The target was a phage associated protein from Neisseriaceae.

Target sequence: MPNFEMRYIVQDLESFEFLYPDPAGDIGLTPYIKLAGKFETRDDALTAGMDEIGEQFAVFAFWEAVES

Starting antibody Fv, with VH and VL each numbered sequentially: VH: QITLKESGPTLVKPTQTLTLTCTFSGFSLSDDGGGASWIRQPPGKALEWLALIYAVNLKRNNPSLKSRLTVTKDTSKNQVVLTMTNMDPVDTATYYCARLEYPIEFGYWGQGTLVTVSS VL: DIQMTQSPSSLSTSVGDRVTITCRASQGISKFVAWYQQKPGKAPKLLIYEASKLASGVASRFSGSGSGTDFTFTISSLQPEDVATYFCQQRSRGDRTFGQGTKLEIK

Backbone model:
Amino acid sequence: MPNFEMRYIVQDLESFEFLYPDPAGDIGLTPYIKLAGKFETRDDALTAGMDEIGEQFAVFAFWEAVES
Amino acid sequence: QITLKESGPTLVKPTQTLTLTCTFSGFSLSDDGGGASWIRQPPGKALEWLALIYAVNLKRNNPSLKSRLTVTKDTSKNQVVLTMTNMDPVDTATYYCARLEYPIEFGYWGQGTLVTVSS
Amino acid sequence: DIQMTQSPSSLSTSVGDRVTITCRASQGISKFVAWYQQKPGKAPKLLIYEASKLASGVASRFSGSGSGTDFTFTISSLQPEDVATYFCQQRSRGDRTFGQGTKLEIK
Repeated sequence: MPNFEMRYIVQDLESFEFLYPDPAGDIGLTPYIKLAGKFETRDDALTAGMDEIGEQFAVFAFWEAVES
Repeated sequence: QITLKESGPTLVKPTQTLTLTCTFSGFSLSDDGGGASWIRQPPGKALEWLALIYAVNLKRNNPSLKSRLTVTKDTSKNQVVLTMTNMDPVDTATYYCARLEYPIEFGYWGQGTLVTVSS
Repeated sequence: DIQMTQSPSSLSTSVGDRVTITCRASQGISKFVAWYQQKPGKAPKLLIYEASKLASGVASRFSGSGSGTDFTFTISSLQPEDVATYFCQQRSRGDRTFGQGTKLEIK
């Protein structure tokens, strides 16, 4: 059975896009949830949501399988 | 008590690469979360934001310095590391790390480290 | 790139006086301004965040106000220990810029 770790993603509630690491190595927005950037803790996600989006964002949490 | 401490060389020659480490104490990056930002201040001048990191793959560099900066987060060592390439005498400054936290952005700062760039 | 223009650049006043420092952003940044105090040889200390919220452990004589582009920082009654440089900082949409600072001295 694989190990699982909690992961967090951030959605802009005005555009419905997700924070993600864009190809240039910066932070952007994507409409595609599978490309959403994953944060290791809820506080990291909240900090990024407030910084990058402002007040209108949501944080979603889920367990993800990790190798090794 | 949460503290941050910058470590690295205090004297660097032009063209060399600077590597600075910010070590967190009294707080766990892996368990408690938290990001970090690097800010510098040339003597007698304004503060300049350099880079920040929220998560391993979620980070930003100041666009005016983007190609020169790399920031990484090592939660197992409770550290954030800044690498800045091609140092020049104009980069002489006190370098600070500061904690990113919700809802307060820069509530905790390191004491700073003066990095002098000269031949 | 959002510029923060702070005024005045220096100020000399008396203990007990009301001190007002302003910052103007080059474009709208809502409430996303912080104010810092920095004493010589020390790291900045956060006083105010989100334009008007007092940071933990900060004296109540410090306050902030504003929204959009115009922001004000106030010391209601200047104390000797308030001699420092004060600066604003914005953090809107992934950018961060600092004002140039206001050096505050006592006559």

All structures and binding effects were computed predictions, not measurements.

## Variant 1

With VH p.Asp32His and VH p.Ala55Arg, predicted target binding was greatly diminished relative to the starting design. VH Ala55 had rested against target Phe39, while VH Asp32 had only grazed target Thr41 and Asp43. The variant could not be placed reliably on the target. A long, charged arginine may not have fitted the space that alanine occupied.

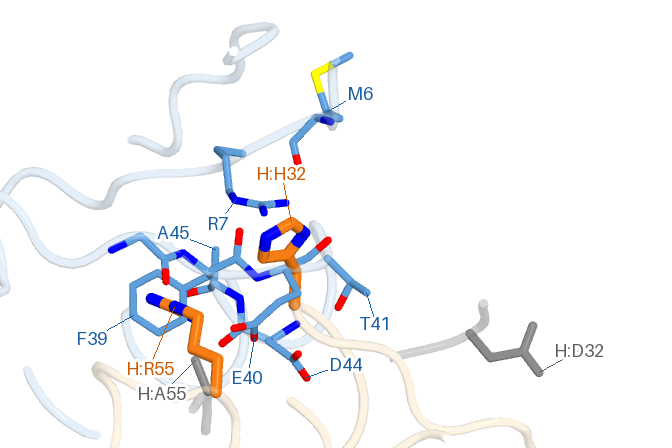
VH p.Ala55Arg and p.Asp32His laid onto the earlier pose near target Phe39, Thr41 and Asp44, with old side chains gray, new ones orange and target residues blue. Throughout, dashed lines are the polar contacts of just the one model drawn; the discussion ignores those that don't recur across predictions.

## Variant 2

Relative to the starting design, VH p.Glu105Val and VL p.Gly94Asp made a roughly equivalent predicted binder and were not kept. Valine removed a negative charge near target Asp51, and VL Arg96 gained a salt bridge to target Glu52. However, VL Glu50 approached the like-charged target Glu55, and VH Val56 lost its backbone hydrogen bond to target Glu40. These changes may have cancelled out; neither new residue made lasting contact.

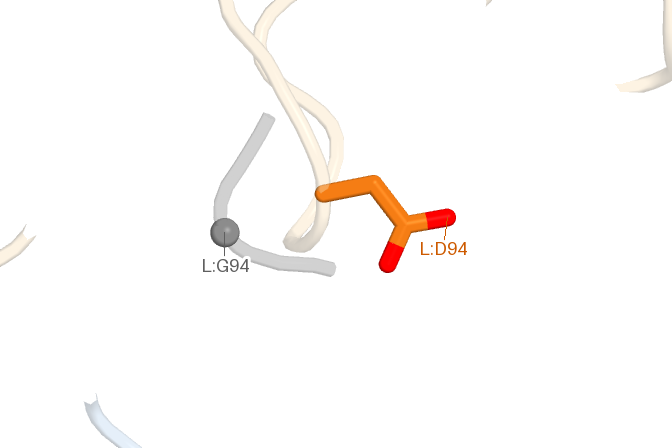
VL p.Gly94Asp, with the old binder laid onto the new pose and no target residue close enough to draw.

## Variant 3

Compared with the starting design, VH p.Tyr54Asn and VL p.Phe32Trp were predicted to strongly disfavor complex formation. VH Tyr54 had packed against target Ile27, Phe39, Thr47 and Ala48 and hydrogen-bonded to target Asp51 and Glu52. VL Phe32 had touched target Gly54. No dependable complex emerged, plausibly because asparagine could replace neither tyrosine's broad ring nor the reach of its hydroxyl.

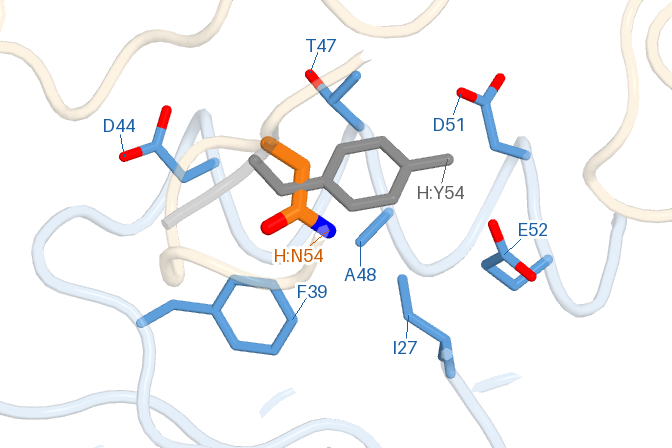
VH p.Tyr54Asn laid onto the earlier pose among target Ile27, Phe39, Asp51 and Glu52.

## Variant 4

The binder bearing VH p.Asn57Val and VH p.Tyr102Phe was predicted to stick to the target far better than the starting design, and became the best design so far. VH Val57 packed against target Pro21, which asparagine had only brushed. Its neighbours also gained packing, VH Val56 with target Glu40 and VH Leu58 with target Ile27. VH Phe102 kept tyrosine's contacts with target Leu46, Thr47 and Met50. This suggested a snugger nonpolar fit along CDR-H2, although neither substitution was tested alone.

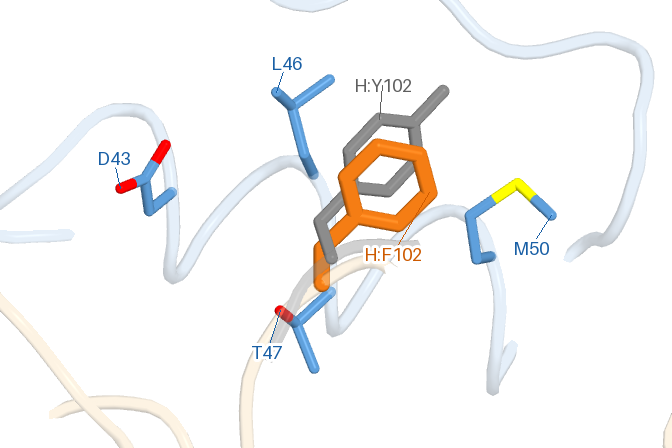
VH p.Tyr102Phe beside target Leu46, Thr47 and Met50.

## Variant 5

The pair VH p.Ala55Phe and VH p.Leu58Ile greatly underperformed the best design so far in predicted binding. VH Leu58 had nestled among target Tyr20, Pro21, Ile27, Gly37 and Phe39, with VH Ala55 against that same phenylalanine. The modelled placement became uncertain. A bulky ring, or isoleucine's branch near the backbone, may have spoiled the fit even though both substitutions stayed hydrophobic.

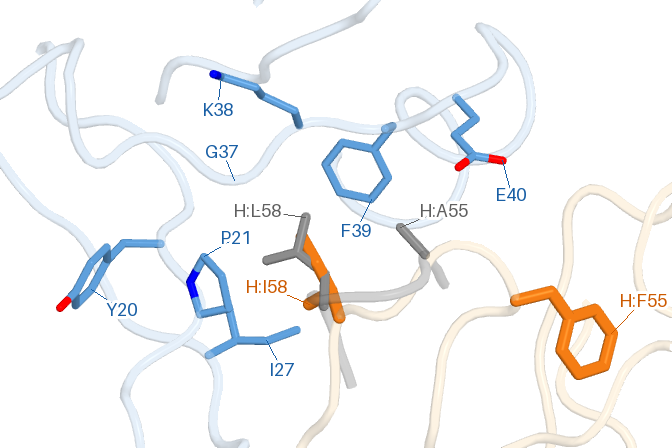
VH p.Leu58Ile and p.Ala55Phe near target Tyr20, Pro21, Ile27 and Phe39.

## Variant 6

With VH p.Gly33Thr and VH p.Val56Ile, predicted binding was diminished relative to the best design so far. VH Thr33 added packing and a hydrogen bond to target Asp43, where glycine had only skimmed target Thr41 and Asp44. VH Ile56 preserved valine's contacts with target Glu40. The contacts did not explain the decline, though the loop may have needed glycine's backbone freedom.

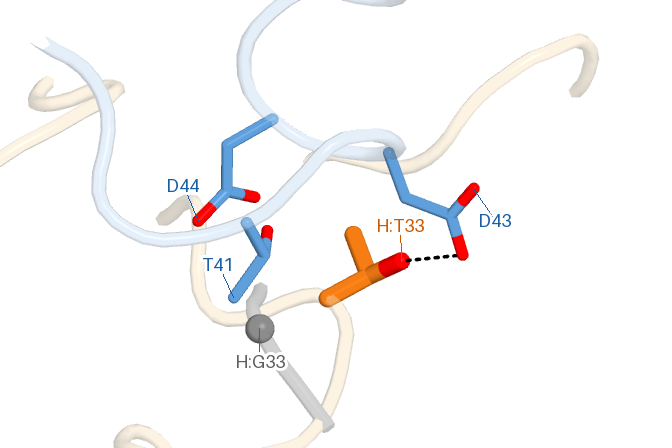
VH p.Gly33Thr beside target Thr41, Asp43 and Asp44.

## Variant 7

Relative to the best design so far, VH p.Ala55Trp and VH p.Glu101Phe made a far poorer predicted binder. VH Glu101 had scarcely reached target Thr47, whereas VH Ala55 had sat directly against target Phe39. As with arginine and phenylalanine, a large residue at VH position 55 coincided with an unreliable complex. Crowding was a likely cause, although a second substitution was present each time.

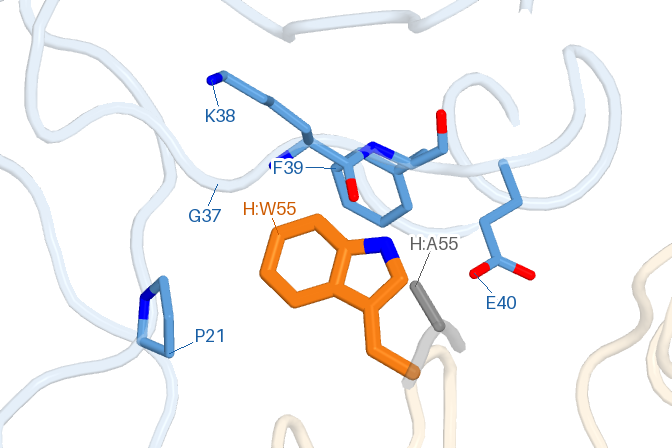
VH p.Ala55Trp near target Lys38, Phe39 and Glu40.

## Variant 8

Against the best design so far, VH p.Gly33Ile and VH p.Arg60Ser were predicted to strongly disfavor complex formation. VH Arg60 had formed salt bridges with target Asp26 and Glu52 and lain against target Ile27. Neither new residue held a contact. Target Asp44 also lost its bonds to VH Gly34 and Lys73, and VH Leu100 left target Thr47. Poorer pairing with this acidic surface probably contributed.

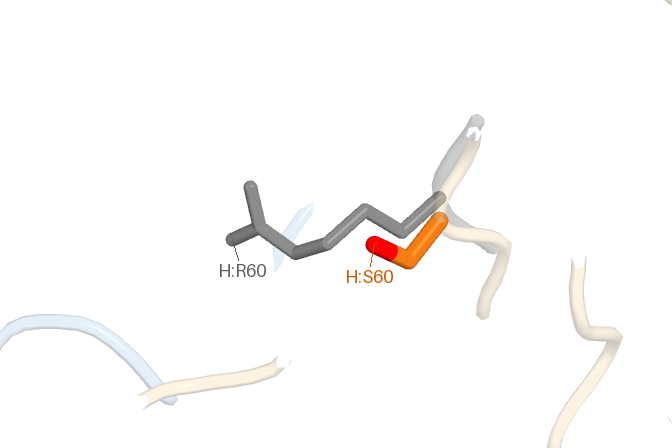
VH p.Arg60Ser, with the old binder laid onto the new pose and no target residue within drawing range.

## Variant 9

The binder bearing VH p.Leu58Arg and VH p.Phe102Ile was expected to stick far worse than the best design so far. VH Leu58 had covered the nonpolar patch around target Ile27 and Phe39, and VH Phe102 had lain along target Leu46, Thr47 and Met50. No trustworthy arrangement was found. Forcing a charge into leucine's hydrophobic surroundings was one plausible cost.

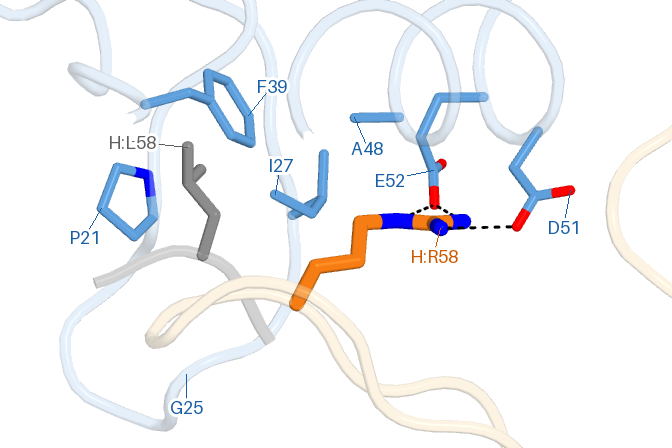
VH p.Leu58Arg near target Pro21, Ile27, Phe39 and Glu52.

## Variant 10

The pair VH p.Val57Leu and VL p.Arg91His underperformed the best design so far in predicted binding. Though larger than valine, VH Leu57 only grazed target Pro21, suggesting that shape mattered more than size. VL His91, shorter than arginine and usually uncharged, hardly reached target Asp51 and lost the salt bridge to it. Either loss could have contributed.

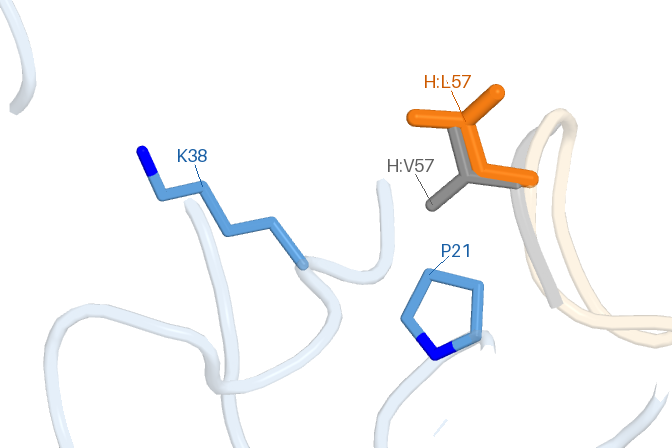
VH p.Val57Leu beside target Pro21 and Lys38.

## Variant 11

With VH p.Phe102Ser and VL p.Arg93Ser, predicted binding was roughly preserved, and the best design so far stayed unchanged. VH Ser102 gave up target Leu46 and a backbone hydrogen bond to target Thr47, but still packed against Thr47 and Met50 and hydrogen-bonded to target Asp51. VH Pro103 gained packing with target Met50, while VL positions 93 and 94 lost their backbone bonds to target Asp51. The aromatic ring therefore seemed replaceable here.

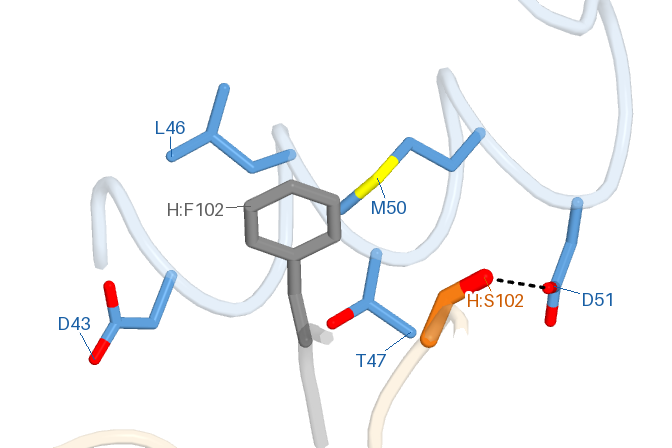
VH p.Phe102Ser beside target Leu46, Thr47, Met50 and Asp51.

## Variant 12

Relative to the best design so far, VH p.Leu58Phe and VL p.Arg96Asn made a far poorer predicted binder. VH Phe58 kept leucine's contacts and added target Leu19, but VL Asn96 lost the salt bridge to target Asp51. The VH Val56 hydrogen bond to target Glu40 and VH Leu100 packing with target Thr47 also disappeared. Extra packing, including at target Met50 and Glu52, apparently could not compensate.

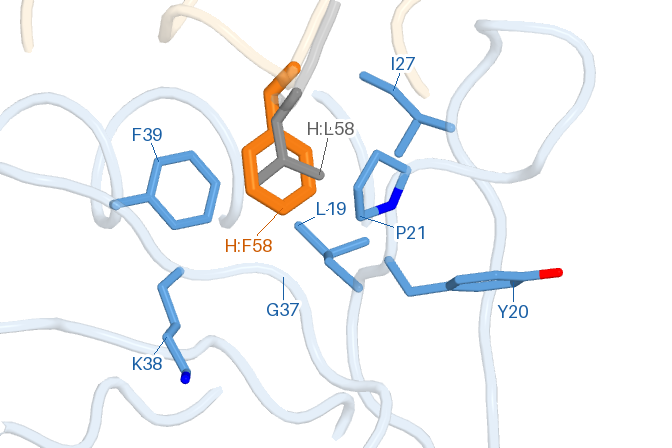
VH p.Leu58Phe among target Leu19, Tyr20, Ile27 and Phe39.

## Variant 13

Compared with the best design so far, VL p.Arg91Leu and VL p.Arg93Asn were predicted to strongly disfavor complex formation. Neither new residue engaged the target, whose Asp51 lost its salt bridge to VL Arg91 and its backbone bonds to VL positions 93 and 94. Variant 11 had shed those backbone bonds without an overall penalty, making the salt bridge the likelier cause.

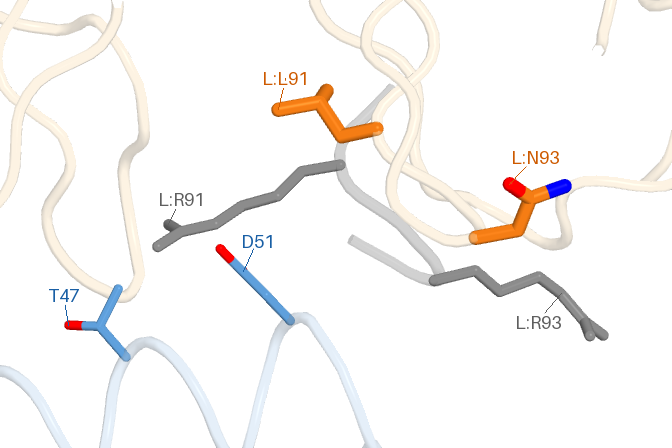
VL p.Arg93Asn and p.Arg91Leu near target Thr47 and Asp51.

## Variant 14

The binder bearing VH p.Val57Asn and VL p.Arg91Phe was predicted to stick far worse than the best design so far. Restoring asparagine loosened contact with target Pro21, and VH Val56 no longer packed against target Glu40. VL Phe91 reached target Met50 but could not form arginine's salt bridge to target Asp51. A hydrophobic contact seemed a poor exchange for that charge pair, although either substitution could have hurt.

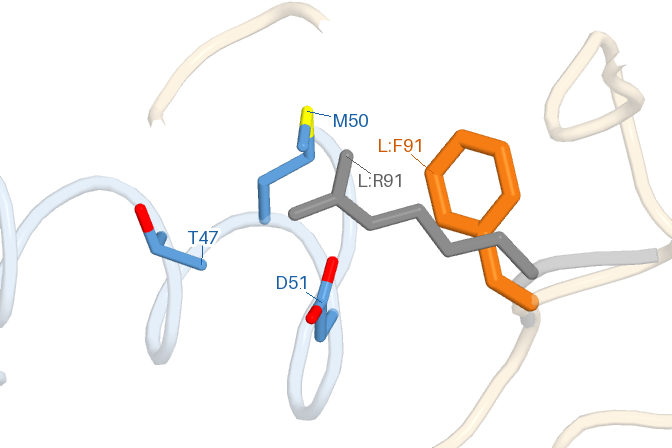
VL p.Arg91Phe beside target Thr47, Met50 and Asp51.

## Variant 15

The pair VH p.Tyr54Asn and VH p.Glu101Asp fell far short of the best design so far in predicted binding. VH Glu101 had only brushed target Thr47, and aspartate kept its charge. VH Tyr54, by contrast, had linked target Ile27 and Phe39 with the helix carrying target Asp51 and Glu52. As in variant 3, no reliable complex formed in the model, pointing to the shared loss of tyrosine.

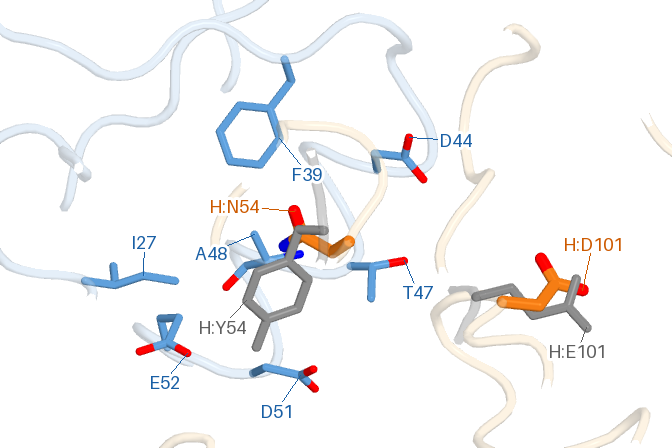
VH p.Tyr54Asn and p.Glu101Asp laid onto the earlier pose near target Phe39, Thr47, Asp51 and Glu52.

## Variant 16

With VH p.Ile104Leu and VL p.Ile29Asp, predicted target binding was enhanced, and this variant replaced variant 4 as the best design so far. VH Leu104 packed against target Thr47, Met50 and Asp51, where isoleucine had made no lasting contact. Moving the branch farther from the backbone may have let it settle onto the helix. VL positions 93 and 94 lost their backbone bonds to target Asp51. VL position 29 held no contact before or after, though an indirect contribution remained possible.

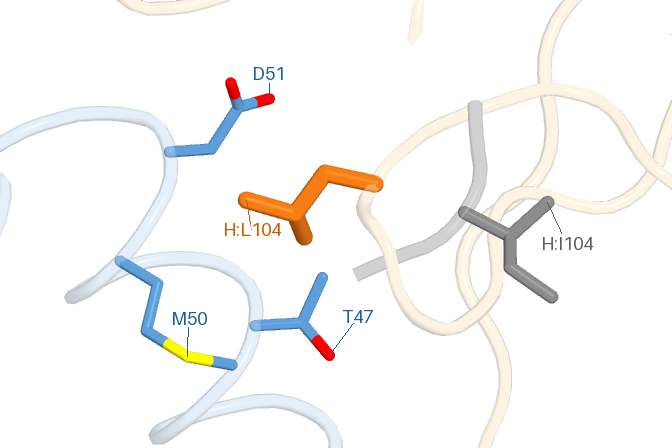
VH p.Ile104Leu beside target Thr47, Met50 and Asp51, with the old binder laid onto the new pose.

## Variant 17

Relative to the best design so far, VH p.Leu58Tyr and VH p.Leu104Ser made a poorer predicted binder. VH Tyr58 broadened leucine's packing and hydrogen-bonded to the backbone of target Leu19 and Gly37, and VL Lys31 gained a salt bridge to target Glu55. However, VH Ser104 lost the helix contacts, and VH Asn61 lost a backbone bond to target Asp26. The losses apparently outweighed the gains, perhaps because new polar bonds largely replaced bonds to water.

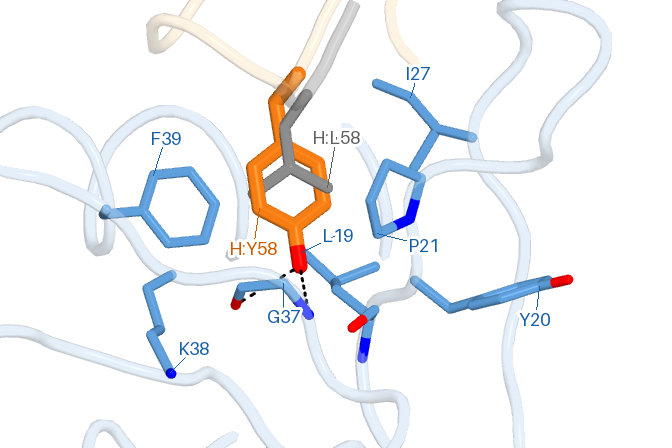
VH p.Leu58Tyr among target Leu19, Tyr20, Gly37 and Phe39.

## Variant 18

Against the best design so far, VH p.Ala55Pro and VH p.Leu104Ile were predicted to strongly disfavor complex formation. VH Ala55 had touched target Phe39, and VH Leu104 had covered target Thr47, Met50 and Asp51. The new complex was too uncertain to assign contacts. Proline may have distorted CDR-H2, while the return to isoleucine probably gave up the helix packing.

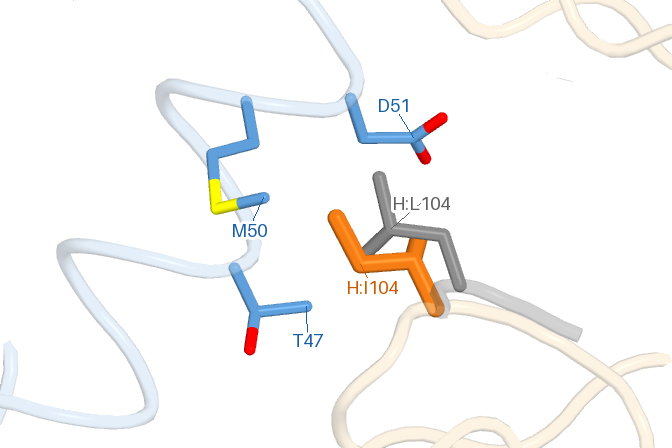
VH p.Leu104Ile near target Thr47, Met50 and Asp51.

## The resulting design

Variant 16 was the best overall, with far better predicted binding than the start and a confidently modelled interface. It carried VH p.Asn57Val, VH p.Tyr102Phe, VH p.Ile104Leu and VL p.Ile29Asp.

Final sequence: VH: QITLKESGPTLVKPTQTLTLTCTFSGFSLSDDGGGASWIRQPPGKALEWLALIYAVVLKRNNPSLKSRLTVTKDTSKNQVVLTMTNMDPVDTATYYCARLEFPLEFGYWGQGTLVTVSS VL: DIQMTQSPSSLSTSVGDRVTITCRASQGDSKFVAWYQQKPGKAPKLLIYEASKLASGVASRFSGSGSGTDFTFTISSLQPEDVATYFCQQRSRGDRTFGQGTKLEIK

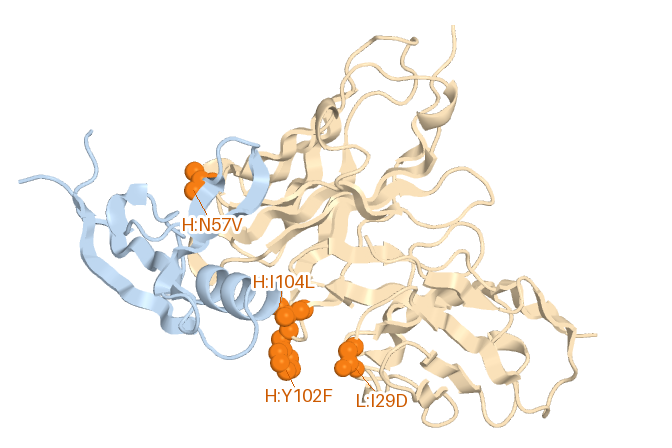
The whole final complex, with the target pale blue, the binder pale orange and side chains that differ from the start as orange spheres.

The predictions favored a closely fitted CDR-H2 in VH: tyrosine at 54 for packing and hydrogen bonds, small alanine at 55 against target Phe39, valine at 57 against target Pro21, and leucine at 58 in the patch around target Tyr20, Ile27 and Phe39. In CDR-H3 they favored VH Leu104 against the target helix at Thr47, Met50 and Asp51, while VH position 102 appeared more tolerant.

Around this packing, they favored positive side chains facing the target's acids: VL Arg91 and Arg96 at Asp51, VH Arg60 at Glu52, and the framework residues VH Lys66 at Asp26 and VH Lys73 at Asp44.

Because substitutions came in pairs, preferences at single positions remained inferences. With that limit, the predictions argued against bulk or proline at VH 55, branched residues in place of VH Gly33, replacing VH Tyr54, Leu58 or Leu104, and giving up a salt-bridging arginine, even for more hydrophobic contact.